The surface this binder covers is a patch of mixed character: along one helix, greasy side chains sit among charged and polar ones, and a neighbouring helix and short loops frame the edge. It belongs to ComFB, a competence protein from Bacillota. A good partner has to satisfy both kinds of chemistry at once. Every structure here is modelled and every verdict on binding is a computed prediction; nothing has been measured.

The target, ComFB, reads: MGLLNENITKEEQNEMILANTAEELVIMTVNEVISKIDMCSCDICKLNACAIALNKLEPHYVTTTRGKLLAKIITEKMNYHTEVLVEVTKALLAVKENPLH

The starting binder, a 92-residue minibinder, reads: GKLAEKRIRERKQRKLKKFMRKLYDYAKEQGDEEKVKKVKRVMDFFDLIDFKSNREFKQLGGVIFMSLENVFYDDPKALKEIEKKKKELLNN

Predicted starting complex, target first:
Amino acid sequence: MGLLNENITKEEQNEMILANTAEELVIMTVNEVISKIDMCSCDICKLNACAIALNKLEPHYVTTTRGKLLAKIITEKMNYHTEVLVEVTKALLAVKENPLH
Amino acid sequence: GKLAEKRIRERKQRKLKKFMRKLYDYAKEQGDEEKVKKVKRVMDFFDLIDFKSNREFKQLGGVIFMSLENVFYDDPKALKEIEKKKKELLNN
């Protein structure tokens, strides 16, 4: 599969999507925190922790690619992460105590 | 041995809880309701952890301090106190 050569034009920025921007933040946070504690870090454990945390967090849906990019930039600049960090860490501890693999 | 390690860990836990209450009060005095909520959320999470070893305290304590740094990301004075307390409690 070759490299997808995708230009970010006005039309592509307004492309209609449905995305929960909390997912990317949760995935990033799980990867960061799981490296700091003693637990299994396989994909099953990571995804189970993501699911637990996402079900405890309010979703933040966007409907355009531009909206998704803007939400990502704002999240990084505003350090909006405290709530995600707490819920992700709680989820990881729950998975640590009862892994499903 | 293990009793001494547990007592040291419990002392550090009490010091960390006291420090977080100080940050809570500091945010409250500033009238910053969002920081008050966030510190309370970190404190409530801390209260749920049953630390079973000094290694686990160091690891999860590190996550607690990371959370506090996120709350006070825009406050250099608070960040300085957070870093000082982190070194005190997590560096032997």
């Amino acid at each position: 599969m070759g490299l997808l050569n995708e230009n970010i034009t006005k039309e592509e920025q307004n492309e209609m999507i449905l995305a929960n921007t909390a997912e990317e933040l949760v995935i990033m946070t799980v990867n960061e925190v799981i490296s700091k504690i003693d637990m299994c870090s396989c994909d099953i454990c990571k995804l189970n922790a993501c699911a637990i945390a996402l079900n405890k967090l309010e979703p933040h849906y966007v409907t355009t690619t531009r909206g998704k990019l803007l939400a990502k930039i704002i999240t990084e600049k505003m350090n909006y992460h405290t709530e995600v960090l707490v819920e992700v860490t709680k989820a990881l501890l729950a998975v640590k105590e009862n892994p499903l693999h | 041995g293990k009793l001494a390690e547990k007592r040291i860990r419990e002392r550090k836990q009490r010091k960390l809880k006291k420090f977080m209450r100080k940050l809570y009060d500091y945010a409250k005095e500033q009238g910053d309701e969002e920081k008050v909520k966030k510190v309370k959320r970190v404190m409530d999470f801390f209260d749920l952890i049953d630390f079973k070893s000094n290694r686990e305290f160091k690891q999860l304590g590190g996550v607690i301090f990371m959370s506090l740094e996120n709350v006070f990301y825009d406050d250099p004075k608070a960040l300085k106190e957070i870093e000082k307390k982190k070194k005190e409690l997590l560096n032997n």

The binder works mainly through its second and third helices. From helix 2, Phe45 lies against the target's Val86, Thr89, Lys90 and Leu93, while Arg41 pairs with Glu87. From helix 3, Leu60 meets Leu93, Val63 and Met66 reach Leu85, and Arg55 and Gln59 hold Asp38 in the loop. Near the end of that helix, Asn70 and Val71 touch Asn79 and Thr82. This is our first running best. Each variant starts from whichever design holds that place.

Could L60H/M66E, two edits on helix 3, cost the binder some of its grip on the target?

Result: Yes, the predicted grip loosens drastically, and the running best stays. Leu60 had rested on the target's Leu93, and Met66 on Glu32, Lys36 and Leu85. The model finds no trustworthy placement for the variant. Glutamate may be repelled by nearby Glu32, but the pair can't tell us which edit does the harm.

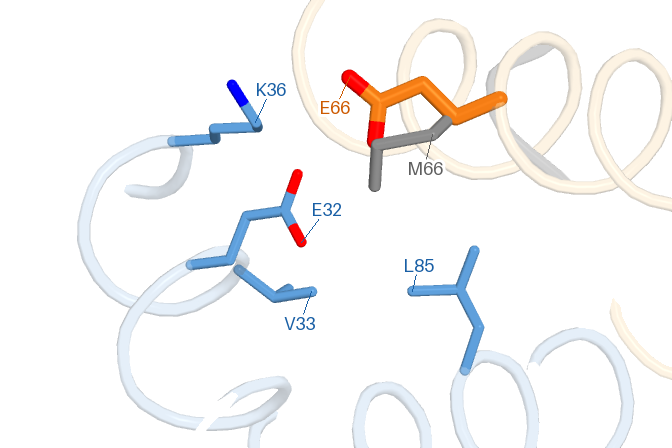
M66E laid onto the earlier design's pose, near the target's Glu32, Val33, Lys36 and Leu85, with the old side chain gray, the new one orange and the target's residues blue. The close-ups each come from a single predicted structure, whose polar contacts are dashed; the description keeps to bonds found in a majority of the models.

Does K52H, in a binder loop, do anything to binding at all?

Result: Not really; it is predicted to be neutral, and the running best stays. Neither the lysine nor the histidine keeps a steady contact with the target, which probably explains the indifference. Val63 does lose its touch on Leu85, with no visible penalty.

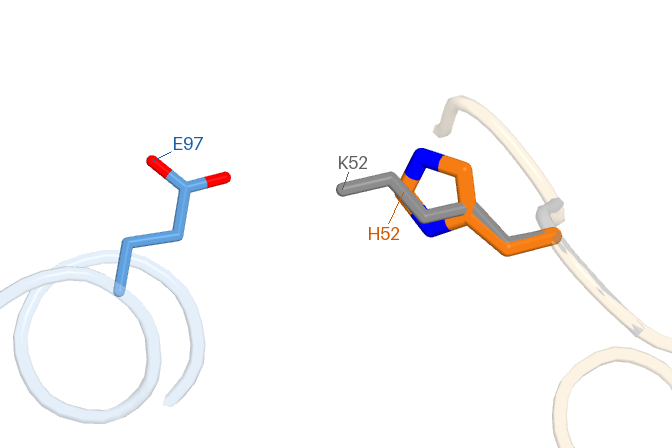
K52H, shown with the target's Glu97.

Would you be able to tell me whether V71A, near the end of helix 3, damages the interface between this binder and the target?

Result: No, it likely benefits binding, by a plain margin in the prediction, and it becomes the running best. Val71 had packed against the target's Thr82. Ala71 instead offers a backbone hydrogen bond to Thr82, and next door the Asn70 side chain gains hydrogen bonds to Thr82 and its backbone, plus contact with His81. Perhaps the smaller side chain lets the two surfaces sit closer.

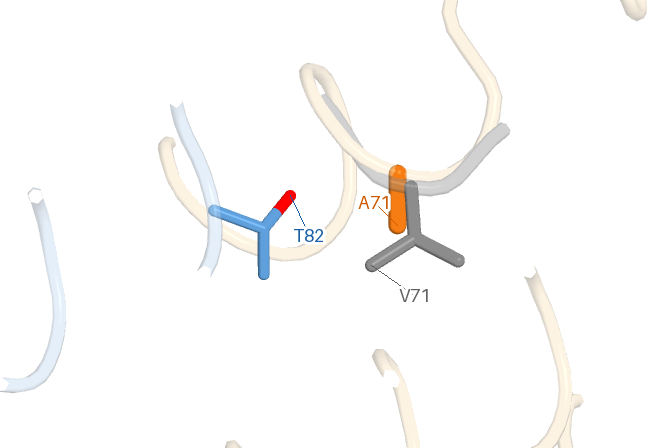
V71A beside the target's Thr82.

In the computational model, does L60I, on helix 3, tighten or loosen the complex with the target?

Result: Neither; the modelled complex is essentially unchanged, and the running best stays. Leucine and isoleucine both rest on the target's Leu93. They are alike in size and equally greasy, so the swap plausibly costs nothing.

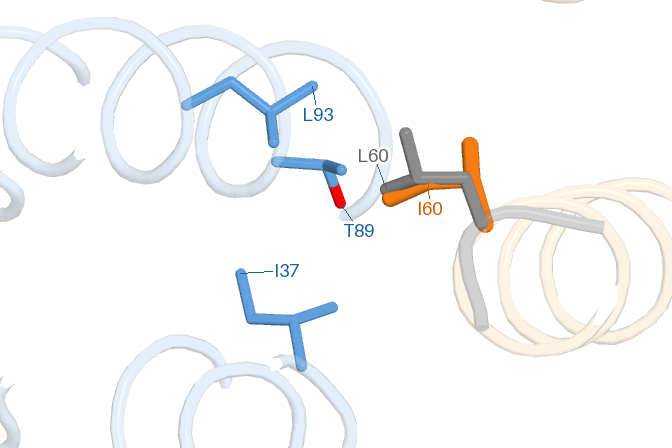
L60I with the target's Ile37, Thr89 and Leu93.

I am working through a panel of designs and would really appreciate your view: does N70L, on helix 3, make the binder stick better to the target?

Result: No, it is predicted to make binding worse, and the edit is dropped. Asn70's side chain had hydrogen-bonded to Asn79, Thr82 and the backbone of Thr82. Leu70 keeps the backbone bond to Asn79 and adds contact with Leu85, but its side chain cannot hydrogen-bond. That loss likely outweighs the extra greasy contact.

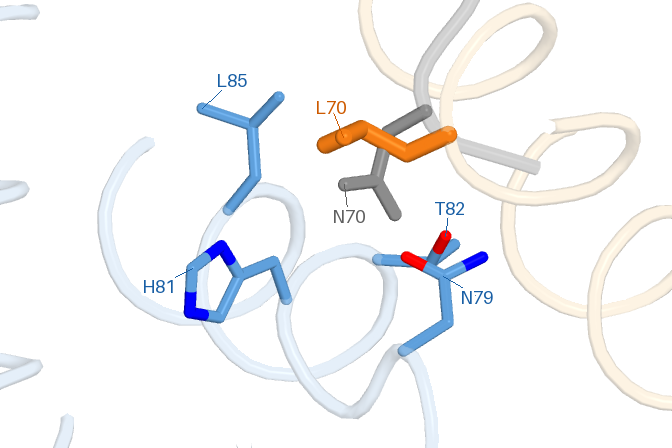
N70L with the target's Asn79, His81, Thr82 and Leu85.

Back to helix 3 and a familiar position: could L60M cost the binder some of its grip?

Result: Yes, the predicted grip loosens severely, and Leu60 stays in the running best. Leucine's contact is with the target's Leu93; for methionine, the model offers no reliable placement. Methionine is also greasy and not much different in size, so the contacts don't explain so large a drop.

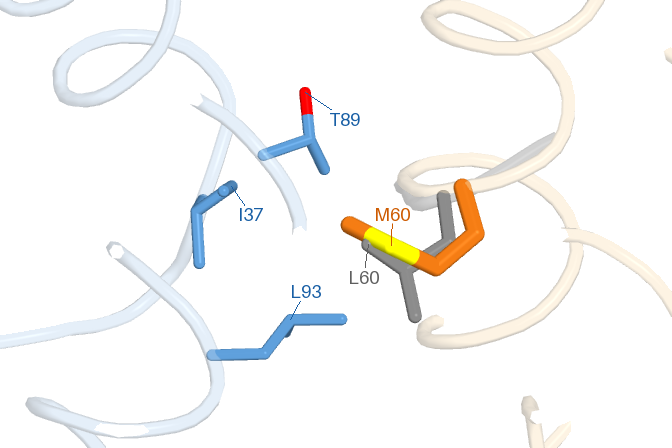
L60M with the target's Ile37, Thr89 and Leu93.

Does F45Y, on helix 2, do anything to binding?

Result: Yes, it weakens it greatly in the prediction, so Phe45 remains. The phenylalanine lies against the target's Val86, Thr89, Lys90 and Leu93. Tyrosine keeps the aromatic ring but adds a polar hydroxyl, which may be unwelcome in this largely greasy contact. With no dependable pose, that stays an inference.

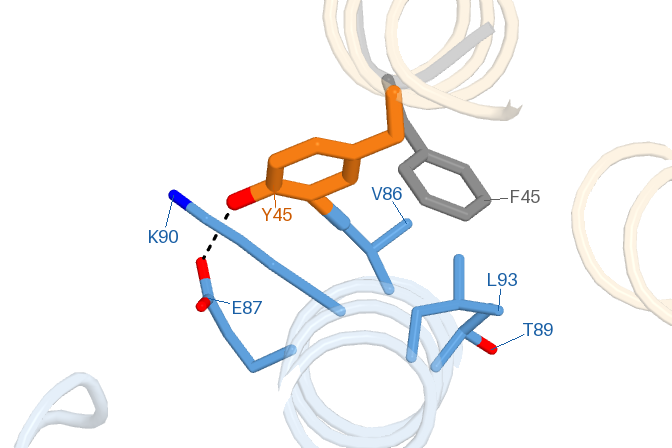
F45Y with the target's Val86, Glu87, Thr89, Lys90 and Leu93.

Can you tell me whether S67M, on the same face of helix 3 as much of the interface, damages the contact with the target?

Result: No, binding likely benefits, and S67M joins V71A in the new running best. Ser67 only grazed Thr82, Leu85 and Val86. Met67 settles firmly against Leu85, Val86 and Thr89, and nearby Val63, Asn70 and Tyr73 pick up contacts with Val33, Leu85 and Met78. A longer, greasy side chain probably suits this part of the target better than a short polar one.

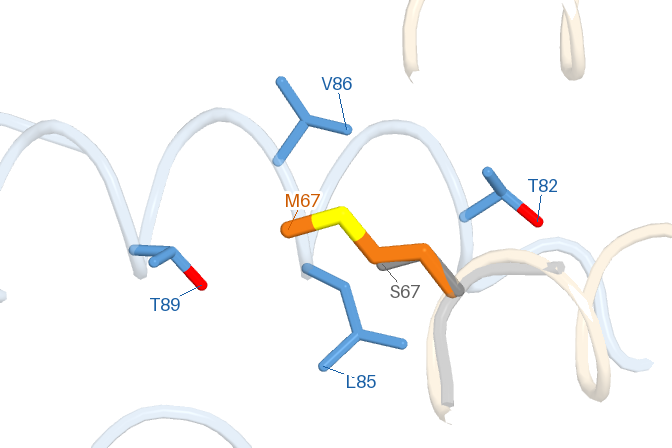
S67M with the target's Thr82, Leu85, Val86 and Thr89.

In the model, does K38L/V63W, one edit on each of helices 2 and 3, tighten or loosen the complex?

Result: It loosens the predicted complex dramatically, and neither edit is kept. Lys38 had touched Thr82 and formed a salt bridge with the target's Glu83; Val63 had packed on Val33 and Thr89. Leucine gives up the charge and tryptophan adds much bulk, so either could be at fault. No convincing pose emerges to separate them.

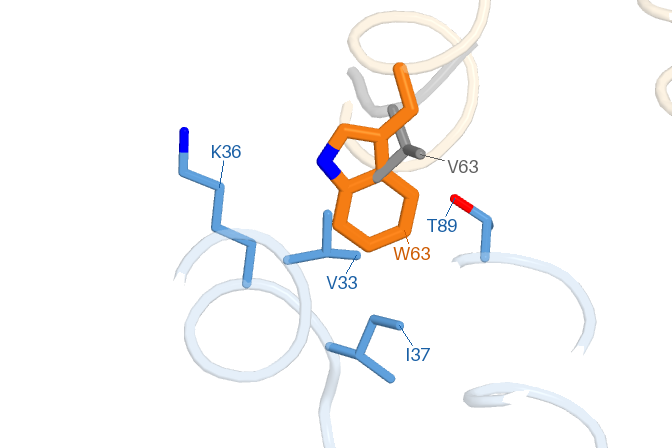
V63W with the target's Val33, Lys36, Ile37 and Thr89.

Here is another from the panel: does Q59Y, on helix 3, make the binder stick better?

Result: No, it makes predicted binding far worse, and Gln59 stays. The glutamine packs on the target's Ile37 and Asp38, and its side chain hydrogen-bonds to Asp38 and to that residue's backbone. Tyrosine is bulkier and lacks the amide group, which may forfeit this arrangement. The model cannot place the variant with confidence.

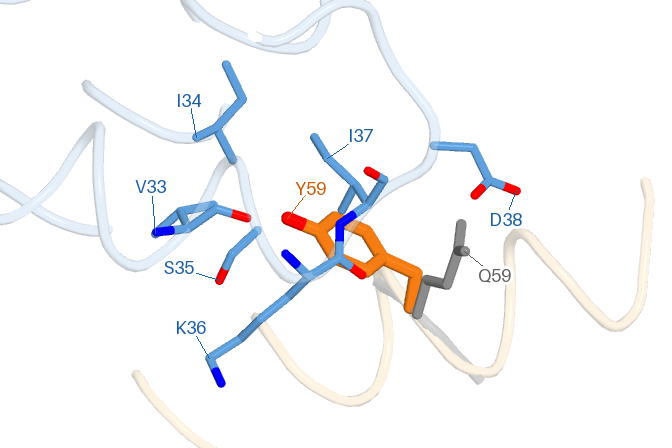
Q59Y laid onto the earlier design's pose, near the target's Val33, Ile34, Ser35, Lys36, Ile37 and Asp38.

Could R55A, one turn earlier on helix 3, cost the binder some of its grip?

Result: Yes, the grip is predicted to loosen, plainly though not catastrophically, and Arg55 is retained. The arginine's positive charge pairs with the target's Asp38. Alanine has no charge and reaches nothing steadily. Gln59 also loses its side-chain hydrogen bond to Asp38, and Tyr73 its contact with Met78. The missing salt bridge is the likeliest cause.

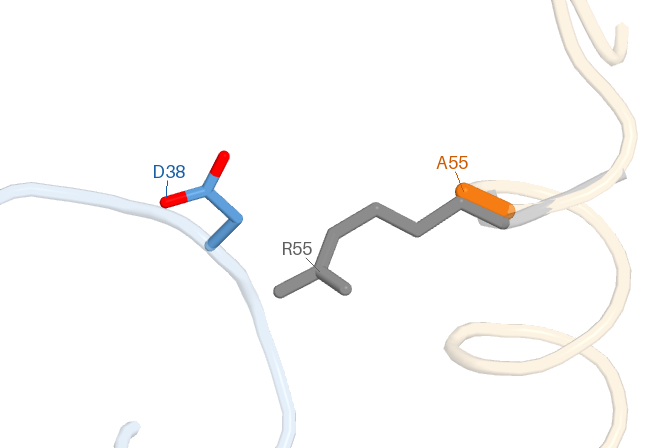
R55A beside the target's Asp38.

Does E56W, right next door, do anything to binding?

Result: Not really; the prediction is neutral, and the running best is unchanged. Glu56 merely grazes the target's Lys96. Trp56 spreads over Ile37, Leu93 and Lys96, yet earns no predicted advantage. More contact is not always more binding, and the contacts alone don't say why.

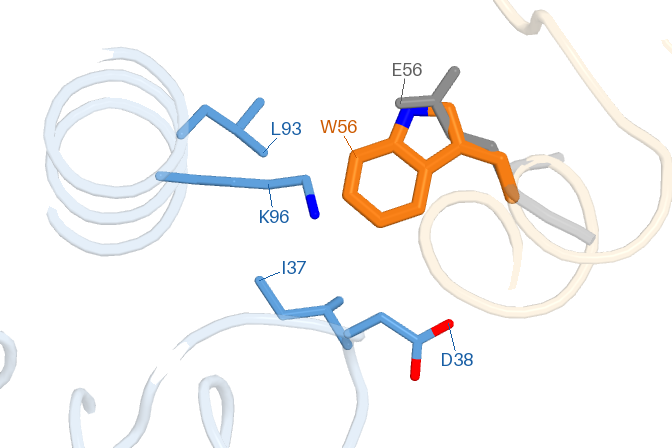
E56W with the target's Ile37, Asp38, Leu93 and Lys96.

Would K38Y, on helix 2, damage the interface?

Result: No, binding likely holds, and the running best stays put. Lys38's salt bridge with the target's Glu83 disappears, but Tyr38 still packs on Thr82 and Glu83 and adds Asn79. The binder's Arg41 now forms a salt bridge with Glu83, which may make up for the lost charge.

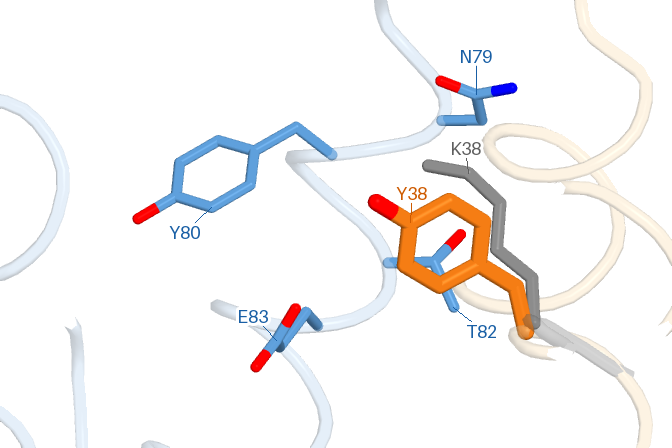
K38Y with the target's Asn79, Tyr80, Thr82 and Glu83.

In the computational model, does V42F, also on helix 2, tighten or loosen the complex?

Result: It loosens the predicted complex sharply, so Val42 stays. The valine only brushes the target's Thr82 and Val86. Phenylalanine is just as greasy but much larger, and there may be no room for it. The model gives no firm pose to confirm this.

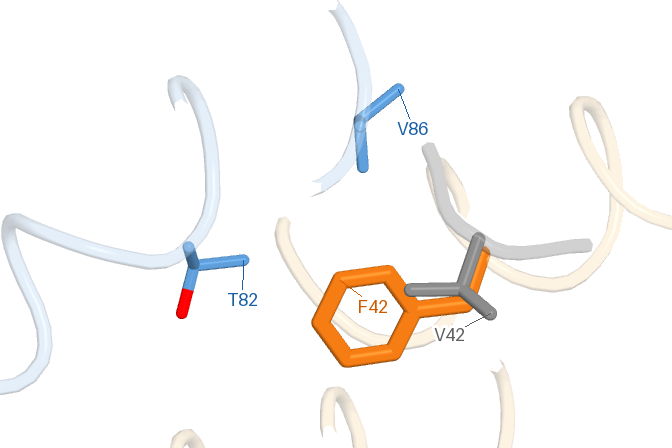
V42F with the target's Thr82 and Val86.

And from the panel again: does A71S/Y73W, at the end of helix 3 and in the loop after it, make the binder stick better?

Result: No, it makes predicted binding worse, and both edits are set aside. Ala71's backbone hydrogen bond to the target's Thr82 gives way to one from the serine side chain. Tyr73 had packed on Met78 and Asn79, whereas Trp73 only skims Asn79. That weaker loop contact may matter, but the edits came together and the blame can't be divided.

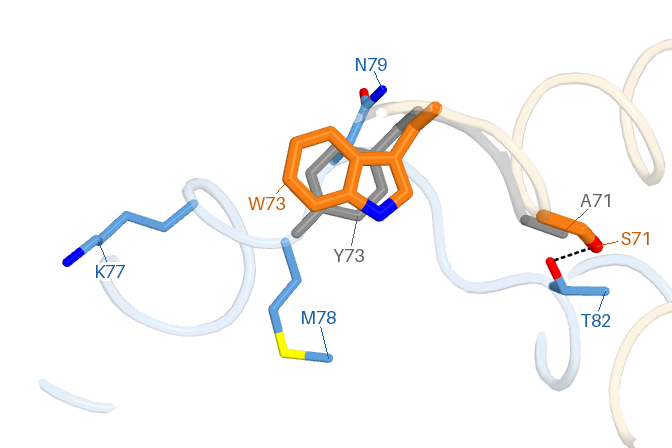
A71S/Y73W with the target's Lys77, Met78, Asn79 and Thr82.

Could M67Q, at a helix 3 position we have already met, cost the binder some of its grip?

Result: Yes, a great deal of it in the prediction, and Met67 remains. The methionine packs on the target's Leu85, Val86 and Thr89. Glutamine is similar in length but polar, and probably pays for being pressed against greasy neighbours. No credible pose is found.

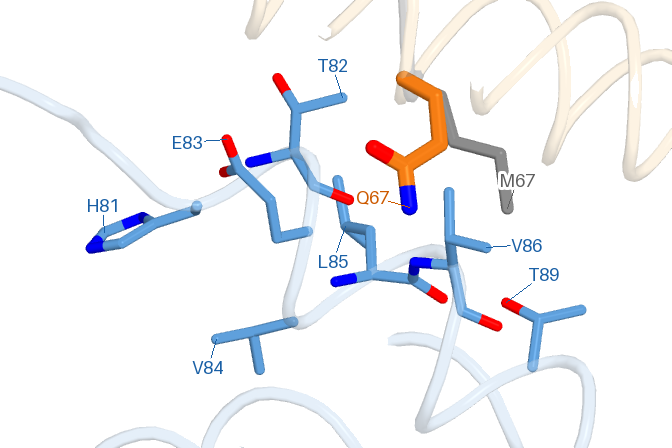
M67Q laid onto the earlier design's pose, near the target's His81, Thr82, Glu83, Val84, Leu85, Val86 and Thr89.

Does F45M/M66W, one edit on each main helix, do anything to binding?

Result: Yes, it weakens it heavily in the prediction, and the running best survives. Phe45 had covered Val86, Thr89, Lys90 and Leu93 on the target, and Met66 had packed on Glu32 and Lys36. One edit removes an aromatic ring while the other adds a bulky one. Without a reliable pose, neither can be singled out.

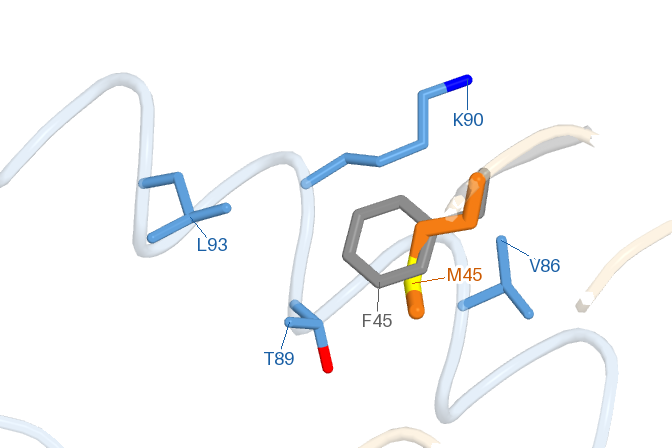
F45M laid onto the earlier design's pose, near the target's Val86, Thr89, Lys90 and Leu93.

Would you expect K38N/K40Q, both on helix 2, to damage the interface?

Result: No, it likely benefits binding, by a plain predicted margin, and it takes over as the running best. Asn38 keeps the contact with the target's Thr82 but gives up the lysine's salt bridge with Glu83. Arg41 picks up that salt bridge while letting go of Val86. Position 40 touches nothing steadily before or after. Arg41's new pairing may help, though the gain belongs to the pair.

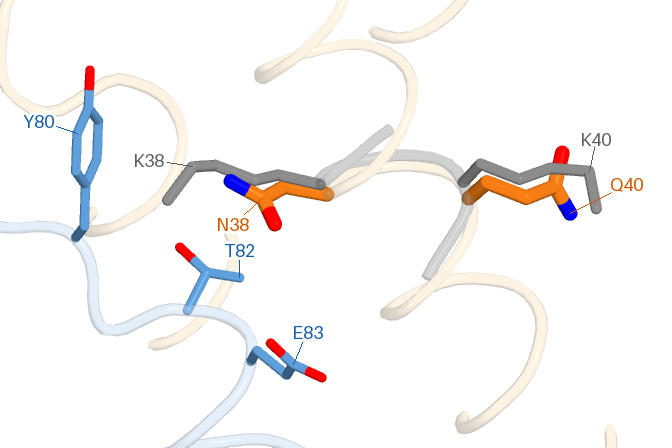
K38N/K40Q with the target's Tyr80, Thr82 and Glu83.

So the overall best carries V71A, S67M and K38N/K40Q, and is predicted to bind far better than the starting design, through an interface the model places with confidence.

The final binder reads: GKLAEKRIRERKQRKLKKFMRKLYDYAKEQGDEEKVKNVQRVMDFFDLIDFKSNREFKQLGGVIFMMLENAFYDDPKALKEIEKKKKELLNN

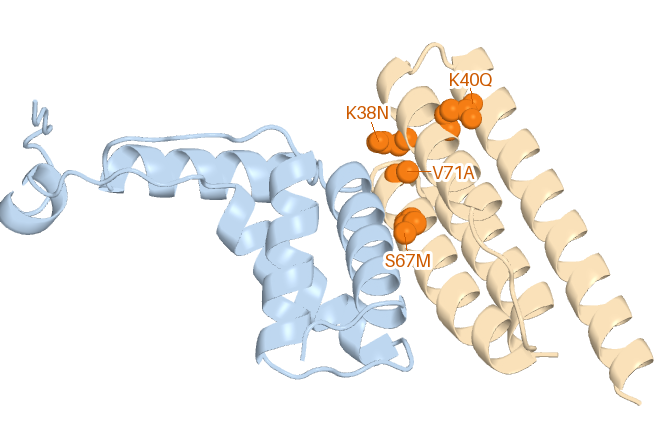
The whole final complex, with the target in pale blue, the binder in pale orange and the side chains that differ from the start as orange spheres.

What, then, does this target want from a binder? On its greasy stretch, from Leu85 to Leu93, the predictions favor a phenylalanine at 45, a methionine at 67, and leucine or isoleucine at 60. Avoid tyrosine at 45, glutamine at 67 and, for reasons the contacts leave open, methionine at 60. Keep 42 no larger than valine.

Around Thr82, they favor an asparagine at 70, whose side chain can hydrogen-bond, beside a small alanine at 71. At Asp38, they favor a positive arginine at 55 and a glutamine at 59. Position 38 is more forgiving: tyrosine holds level with lysine, and asparagine appears in a winning pair. Positions 52 and 56 each tolerate the one swap tried.

Some advice must stay tentative. Valine at 63, methionine at 66 and tyrosine at 73 all make useful-looking contacts, but they were changed only alongside other edits, so their own importance is unproven. The broad lesson is to match greasy with greasy, answer Asp38 and Glu83 with positive charge, and be wary of added bulk.